User: The target is the ribonuclease VapC from Actinomycetes: MRGWPPERGSCSDCLATSVLIDLYLGAPGRSTTMARRVLGADSEWYAPNHQRVEFLNALRGLVLGKRVSVSDAEAARKLCSLQAIAHVEPVGGVADRIWELRSDLTAYDAAYVAVAEALDCALVTGDVRLVSAPGLRCEVRVIR

The starting design is a 64-residue minibinder: MVKLKDLKLDPDNPDAVEAAKKLEKAREKYGKPKTDEDFEKIAKKIGPDDPLLRILLRVFKILN

Structure prediction before any mutation:
């Protein structure tokens, strides 16, 4: 376990698709436990707008790869549609920041970073590679 | 009592309200799972016919 400063009074988290997948469909383990802690935190959830399609594509991959049943994927899709996630359009300063990051990140990954930076909140993700990207202005919290 | 805010469910979505009610009724009937083993026992009792309820119980198994 890492040493732990007092948790800040968090108002917001920007969530990657992998966090939702772990939360809904993850096998018991460390990453799923960490995803549940994100749920238990007193924070509002944000994501870039493309996260909606990205989530469906993740479910598609799991079903076609026979990792989950169609029935379980349908349930996860339904639960996700009930979640209070504020989706942010890639316009204005968010779009500018995505473009600034083009040398180091795909636009899809940069959108998560840009949203987290605009909201001055953490980006919560299962992708450890985002931690090493240069020039990020938000905390990246890895769950794995 | 489980609150929509604690579930991060959209209170303006009537299906979210119904999901929260469904979860609460299941907790009254089967108890609150505290561990993955507790959840698996309850999931067996629910059976395969309600995957949304199973996910709700799994996701929210230790909320007060």
């Amino acid at each position: 376990m890492r040493g732990w400063p007092p948790e800040r009074g968090s108002c917001s988290d920007c969530l990657a698709t992998s966090v939702l997948i772990d939360l809904y469909l993850g096998a018991p383990g460390r990453s799923t436990t960490m995803a549940r802690r994100v749920l238990g935190a007193d924070s509002e959830w944000y994501a870039p707008n493309h996260q909606r399609v990205e989530f469906l594509n993740a479910l598609r991959g799991l079903v076609l790869g026979k990792r989950v049943s169609v029935s379980d994927a349908e349930a996860a899709r339904k639960l996700c549609s009930l979640q209070a996630i504020a989706h942010v359009e890639p316009v204005g300063g968010v779009a500018d920041r995505i473009w600034e990051l083009r040398s180091d990140l795909t636009a899809y990954d940069a959108a998560y970073v840009a949203v987290a930076e605009a909201l001055d909140c953490a980006l919560v993700t299962g992708d450890v590679r985002l931690v090493s990207a240069p020039g990020l202005r938000c905390e990246v919290r890895v769950i794995r | 009592m489980v609150k929509l805010k604690d579930l991060k469910l959209d209170p303006d979505n009537p299906d979210a309200v119904e999901a929260a009610k469904k979860l609460e009724k299941a907790r009254e009937k089967y108890g609150k799972p505290k561990t993955d083993e507790d959840f698996e026992k309850i999931a067996k009792k629910i059976g395969p016919d309600d995957p949304l309820l199973r996910i709700l119980l799994r996701v929210f198994k230790i909320l007060n």

How does it sit on the target?

Advisor: The structures and binding outcomes here are all computational estimates, and none has been measured. The binder's loop from Leu7 to Asp10 forms backbone hydrogen bonds with target Leu82, Gln83 and Ala84. Binder Asp15, in helix 1, makes a salt bridge with target Lys78, and binder Asp36, in helix 2, makes one with target Arg36. Helix 3 lays Leu52, Ile55 and Val59 across a largely hydrophobic patch that includes target Leu23, Tyr24, Ala75, Ala76 and Leu79.

User: With that design as the reference, what does changing binder Ala19 to Thr do?

Advisor: Predicted affinity is about the same, so the reference stays. This helix 1 alanine only grazes target Leu82, whereas the larger threonine rests against it. Elsewhere, binder Lys5 loses its salt bridge with target Asp42.

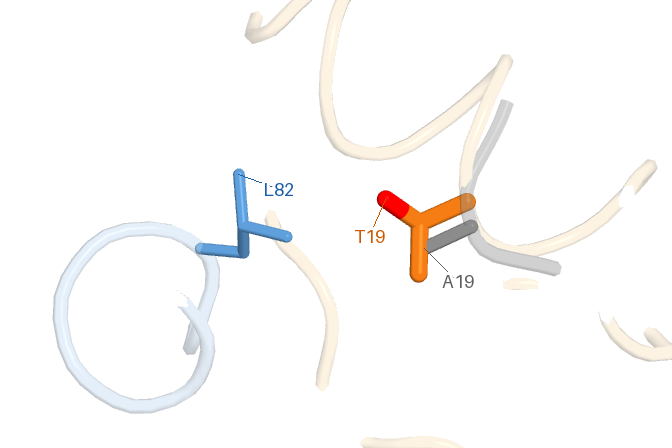
Ala19 to Thr beside target Leu82, with the old side chain gray, the new one orange and the target blue. Throughout, dashed lines are the polar contacts of just the one model drawn; the text counts only contacts that most of the models share.

User: What about Ile55 to Met?

Advisor: This candidate is predicted to bind better and becomes the reference. Isoleucine in helix 3 touches target Ala75 and Ala76, and methionine keeps both while reaching target Tyr24 and Leu79. The flexible chain probably fills the patch more fully, outweighing the contacts lost between binder Lys5 and target Asp42 and between binder Pro51 and target Ser71.

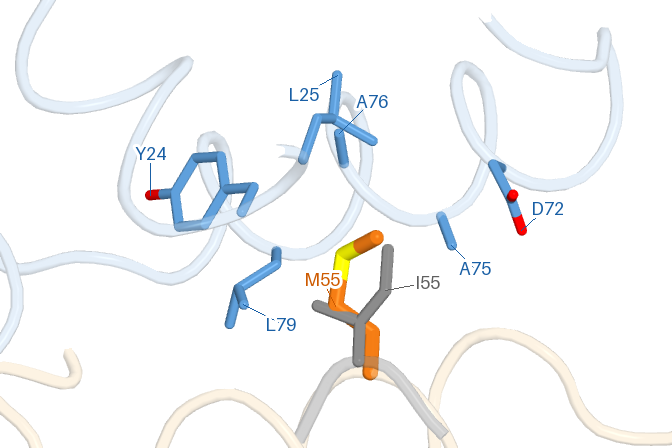
Ile55 to Met among target Tyr24, Ala75, Ala76 and Leu79.

User: And Asp12 to Asn?

Advisor: It is level with the reference by the score and is not kept. Neither side chain at this loop position has a lasting contact with the target, which may be why removing the charge matters little.

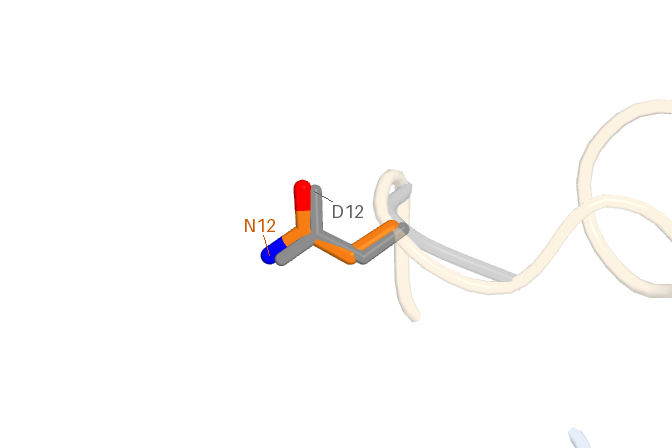
Asp12 to Asn, with no target residue near enough to draw.

User: How does Ala16 to Phe fare?

Advisor: Predicted affinity falls sharply. Alanine in helix 1 sits against target Leu82, but phenylalanine hardly meets it. Binder Asn13 gains contacts nearby, while binder Phe60 and Leu63 both leave target Leu39. The ring may be too bulky here, shifting the binder as a whole.

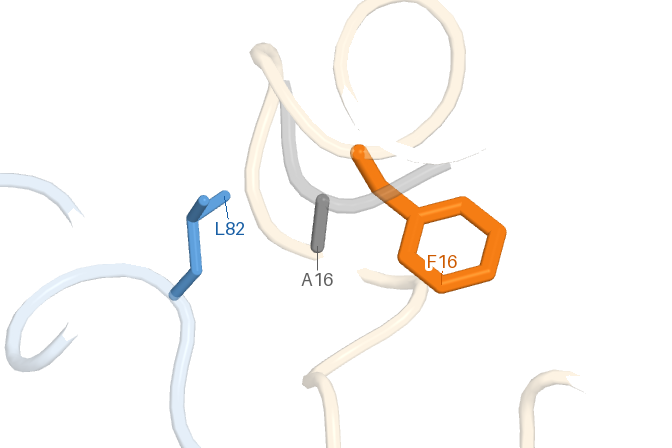
Ala16 to Phe next to target Leu82.

User: What happens with Met55 to Arg together with Leu56 to Lys?

Advisor: The pair is far inferior by the score. In the reference, Met55 covers the hydrophobic patch and its helix 3 neighbor Leu56 brushes target Leu79. The candidate cannot be placed reliably on the target, so its contacts are unknown. Burying positive charges on a nonpolar surface is a plausible cost, though neither replacement can be blamed alone.

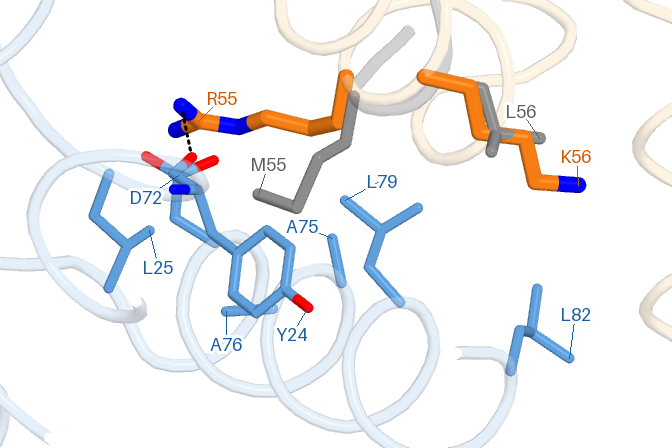
Met55 to Arg and Leu56 to Lys, with target Tyr24, Ala75, Ala76, Leu79 and Leu82.

User: And Lys5 to Arg with Leu63 to Phe?

Advisor: Together they are expected to hurt. Position 5, in the loop, only skims the target, at Asp42 before and Ser43 after. In helix 3, phenylalanine trades leucine's contact with target Leu39 for target Arg36 and Gly40. Binder Lys8 also moves its hydrogen bonding from the backbone of target Leu39 and Ala41 to that of Asp42. This rearrangement may be the cost, but the two effects cannot be separated.

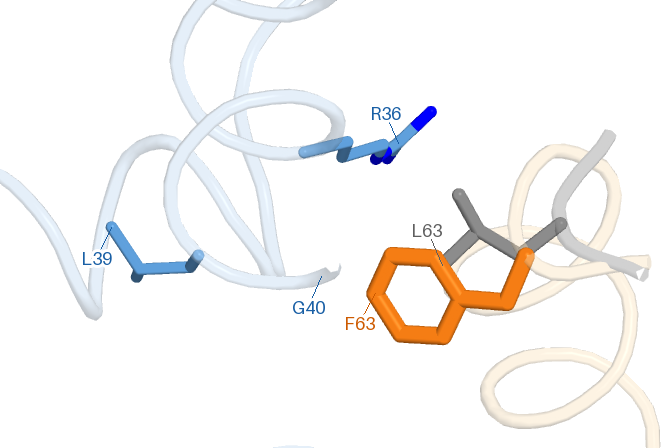
Leu63 to Phe near target Arg36, Leu39 and Gly40.

User: What does Met55 to Leu give?

Advisor: Predicted binding is essentially unchanged, and methionine stays. Leucine meets the same target residues, Tyr24, Ala75, Ala76 and Leu79. Unlike isoleucine, neither side chain branches next to the backbone, so a hydrophobic chain of suitable shape seems to matter more than the sulfur.

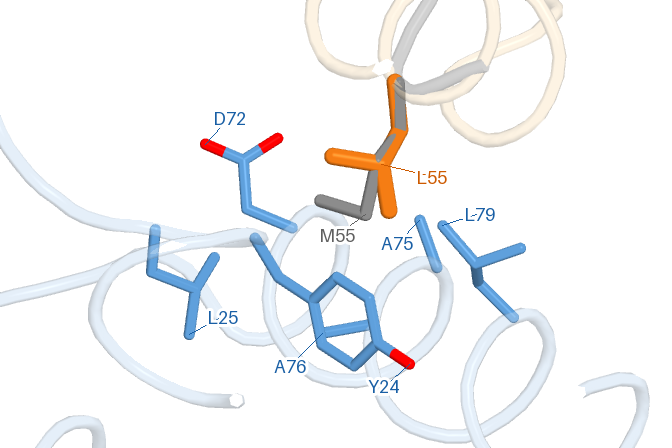
Met55 to Leu among target Tyr24, Ala75, Ala76 and Leu79.

User: How about Phe60 to Tyr?

Advisor: Predicted affinity rises greatly, making this the reference. Phenylalanine in helix 3 leans on target Leu39, yet tyrosine has no persistent target contact. Hydrogen bonds appear elsewhere, from binder Lys8 and Asn13 to the backbone of target Ser43 and Ser81 respectively, and from binder Asp36 to target Thr32. Meanwhile, binder Lys8 leaves target Leu39 and binder Leu9 leaves target Gln83. The more polar ring may change how the binder settles, but its own contacts do not explain the gain.

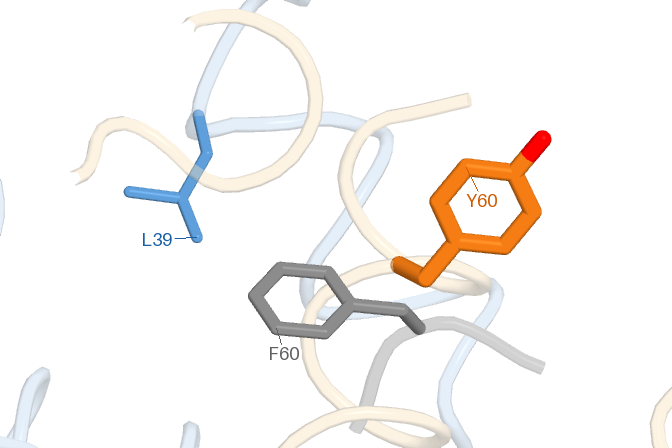
Phe60 to Tyr with target Leu39.

User: What does Asp12 to Asn do in this reference?

Advisor: It is expected to make little difference, and aspartate stays. As before, neither residue engages the target steadily from this loop position.

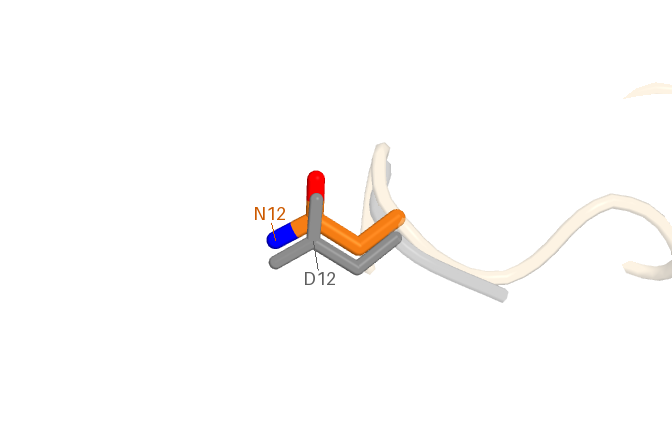
Asp12 to Asn, with no target residue within drawing range.

User: And Lys8 to Tyr?

Advisor: The candidate roughly ties by the score, so lysine remains. Both loop residues lie against target Trp45 and hydrogen-bond to the backbone of target Ser43 and Ala84. Tyrosine adds bonds to target Gly40 and the Ser43 side chain but drops the one to target Gln83. Binder Asn13 and Asp36 also lose hydrogen bonds, so gains and losses may cancel.

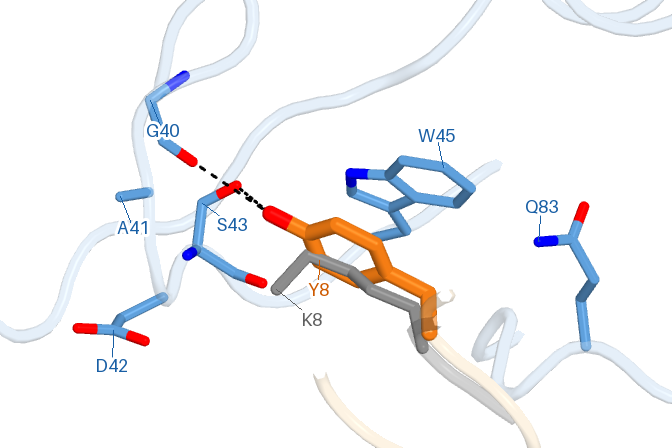
Lys8 to Tyr beside target Gly40, Ser43, Trp45 and Gln83.

User: What is the effect of Pro51 to Met?

Advisor: It is predicted to bind worse. Proline in helix 3 fits against target Asp72 and Ala75, whereas methionine touches target Ser71 instead. Target Asp72 also loses its salt bridge with binder Arg54 and its contact with binder Met55. The compact proline probably helps seat this end of the helix.

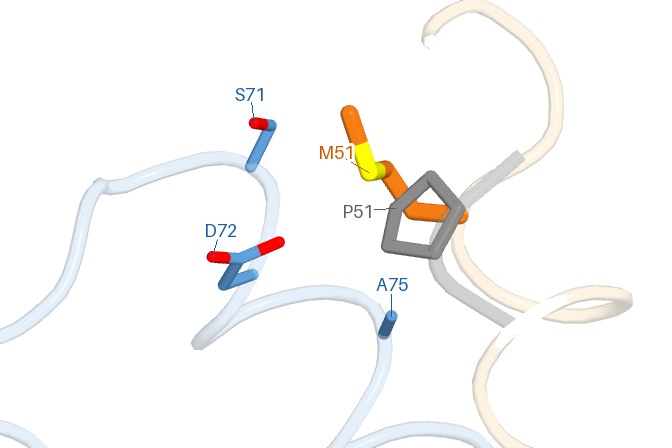
Pro51 to Met near target Ser71, Asp72 and Ala75.

User: What about Leu9 to Tyr plus Val59 to Leu?

Advisor: Predicted affinity falls steeply. In the loop, tyrosine keeps leucine's contact with target Leu82 and adds target Leu79 and Gln83. In helix 3, leucine keeps valine's contact with target Leu23 but loses target Tyr24. Larger side chains may crowd a close-fitting surface, although either replacement could be responsible.

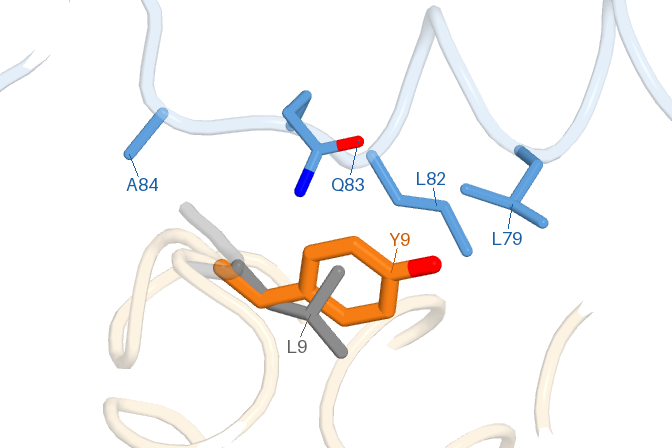
Leu9 to Tyr with target Leu79, Leu82, Gln83 and Ala84.

User: And Leu7 to Asp with Lys8 to His?

Advisor: This candidate is inferior by the score. Both loop positions keep their backbone bonds to target Gln83, and histidine retains lysine's other partners, so the local contacts do not explain the result. Farther off, the binder loses Asn13's bond to target Ser81, Asp15's packing against target Lys78 and Pro51's against target Asp72.

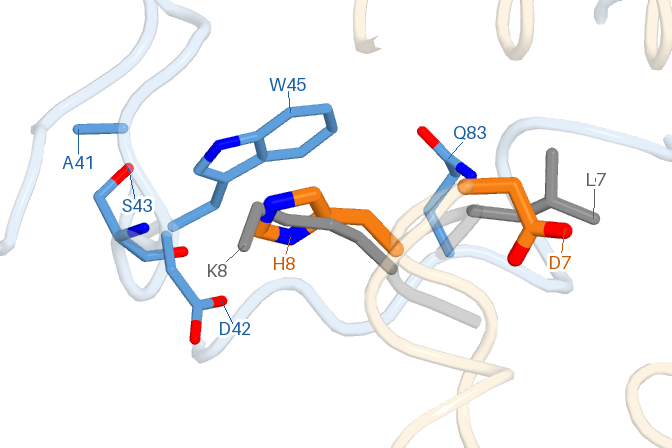
Leu7 to Asp and Lys8 to His near target Ser43, Trp45 and Gln83.

User: How do Arg27 to Ile and Lys61 to Tyr fare together?

Advisor: They are expected to help, and both enter the reference. Position 27, in helix 1, has no stable target contact before or after. In helix 3, lysine's hydrogen bond to target Thr32 gives way to a tyrosine that lies against target Thr32 and Arg36, with a backbone hydrogen bond to the latter. Removing a positive charge near that arginine could be favorable, but a contribution from position 27 cannot be excluded.

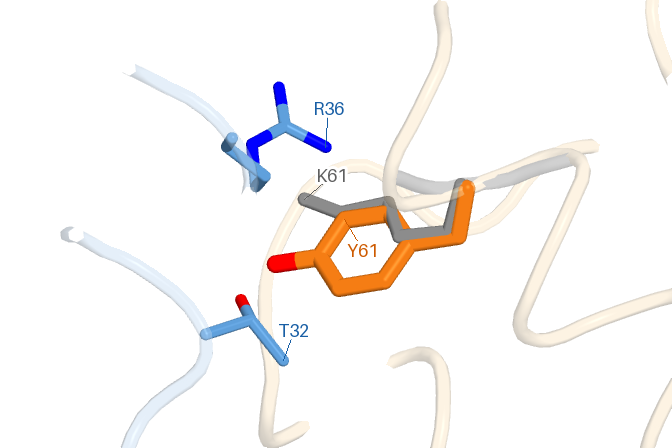
Lys61 to Tyr beside target Thr32 and Arg36.

User: What does Tyr61 to Leu do?

Advisor: Predicted affinity holds about steady, and tyrosine stays. Leucine gives up target Thr32 but keeps both the packing and the backbone bond with target Arg36, which suggests that an aromatic ring is not essential here.

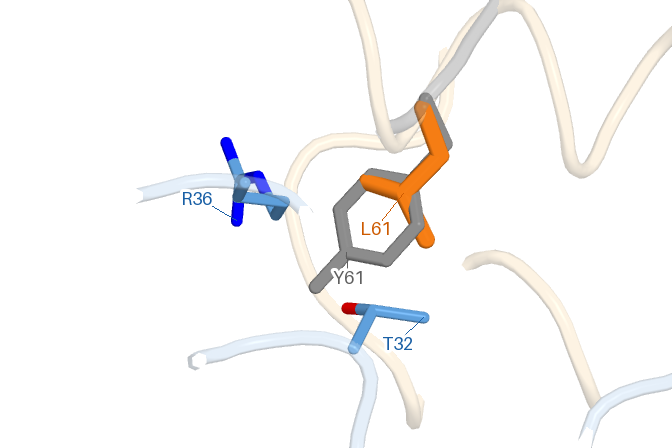
Tyr61 to Leu beside target Thr32 and Arg36.

User: And Asp15 to Glu?

Advisor: It is predicted to bind about equally well and is not adopted. The longer acid in helix 1 keeps the salt bridge with target Lys78 but no longer packs against it, and binder Asn13 loses its contacts with target Ser81 and Leu82. The preserved charge pair may be what counts.

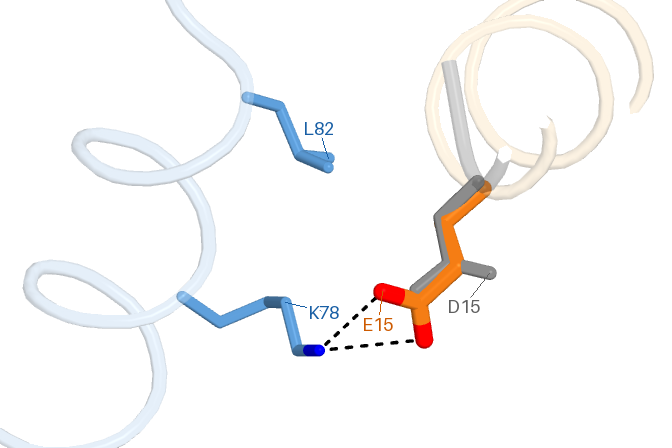
Asp15 to Glu with target Lys78 and Leu82.

User: Which design comes out best overall?

Advisor: It combines Ile55 to Met, Phe60 to Tyr, Arg27 to Ile and Lys61 to Tyr, and is predicted to bind far better than the start, with a confidently modelled interface. Its sequence is: MVKLKDLKLDPDNPDAVEAAKKLEKAIEKYGKPKTDEDFEKIAKKIGPDDPLLRMLLRVYYILN

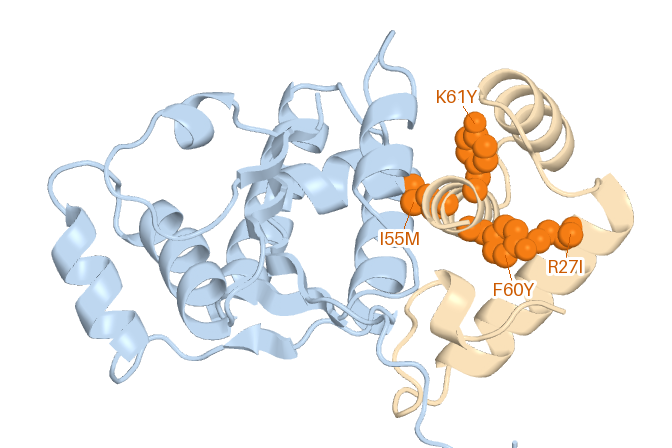
The final complex, with the target pale blue, the binder pale orange and the side chains that differ from the start as orange spheres.

User: What does this target want from a binder?

Advisor: The predictions favor a hydrophobic face on helix 3, with Leu52, Leu56, Val59 and either Met or Leu at 55 covering the patch around target Leu23, Tyr24, Ala75 and Leu79. Binder Ile62 and Leu63 extend that face toward target Ala35, Leu39 and Trp45. They also favor Pro at binder position 51, Tyr at 60 for reasons that remain unclear, and Tyr or Leu at 61 against target Arg36, seen only alongside binder Ile27.

Around this core, the favored designs keep the backbone bonds of binder residues 7 to 10, with Lys or Tyr at 8. The best one pairs binder Asp15, Arg54 and Arg58 with target Lys78, Asp72 and Asp22 respectively. The predictions argue against a bulky ring at binder position 16 and methionine at 51. As pairs, they also disfavor positive charges at 55 and 56, larger residues at 9 and 59, Arg5 with Phe63, and Asp7 with His8.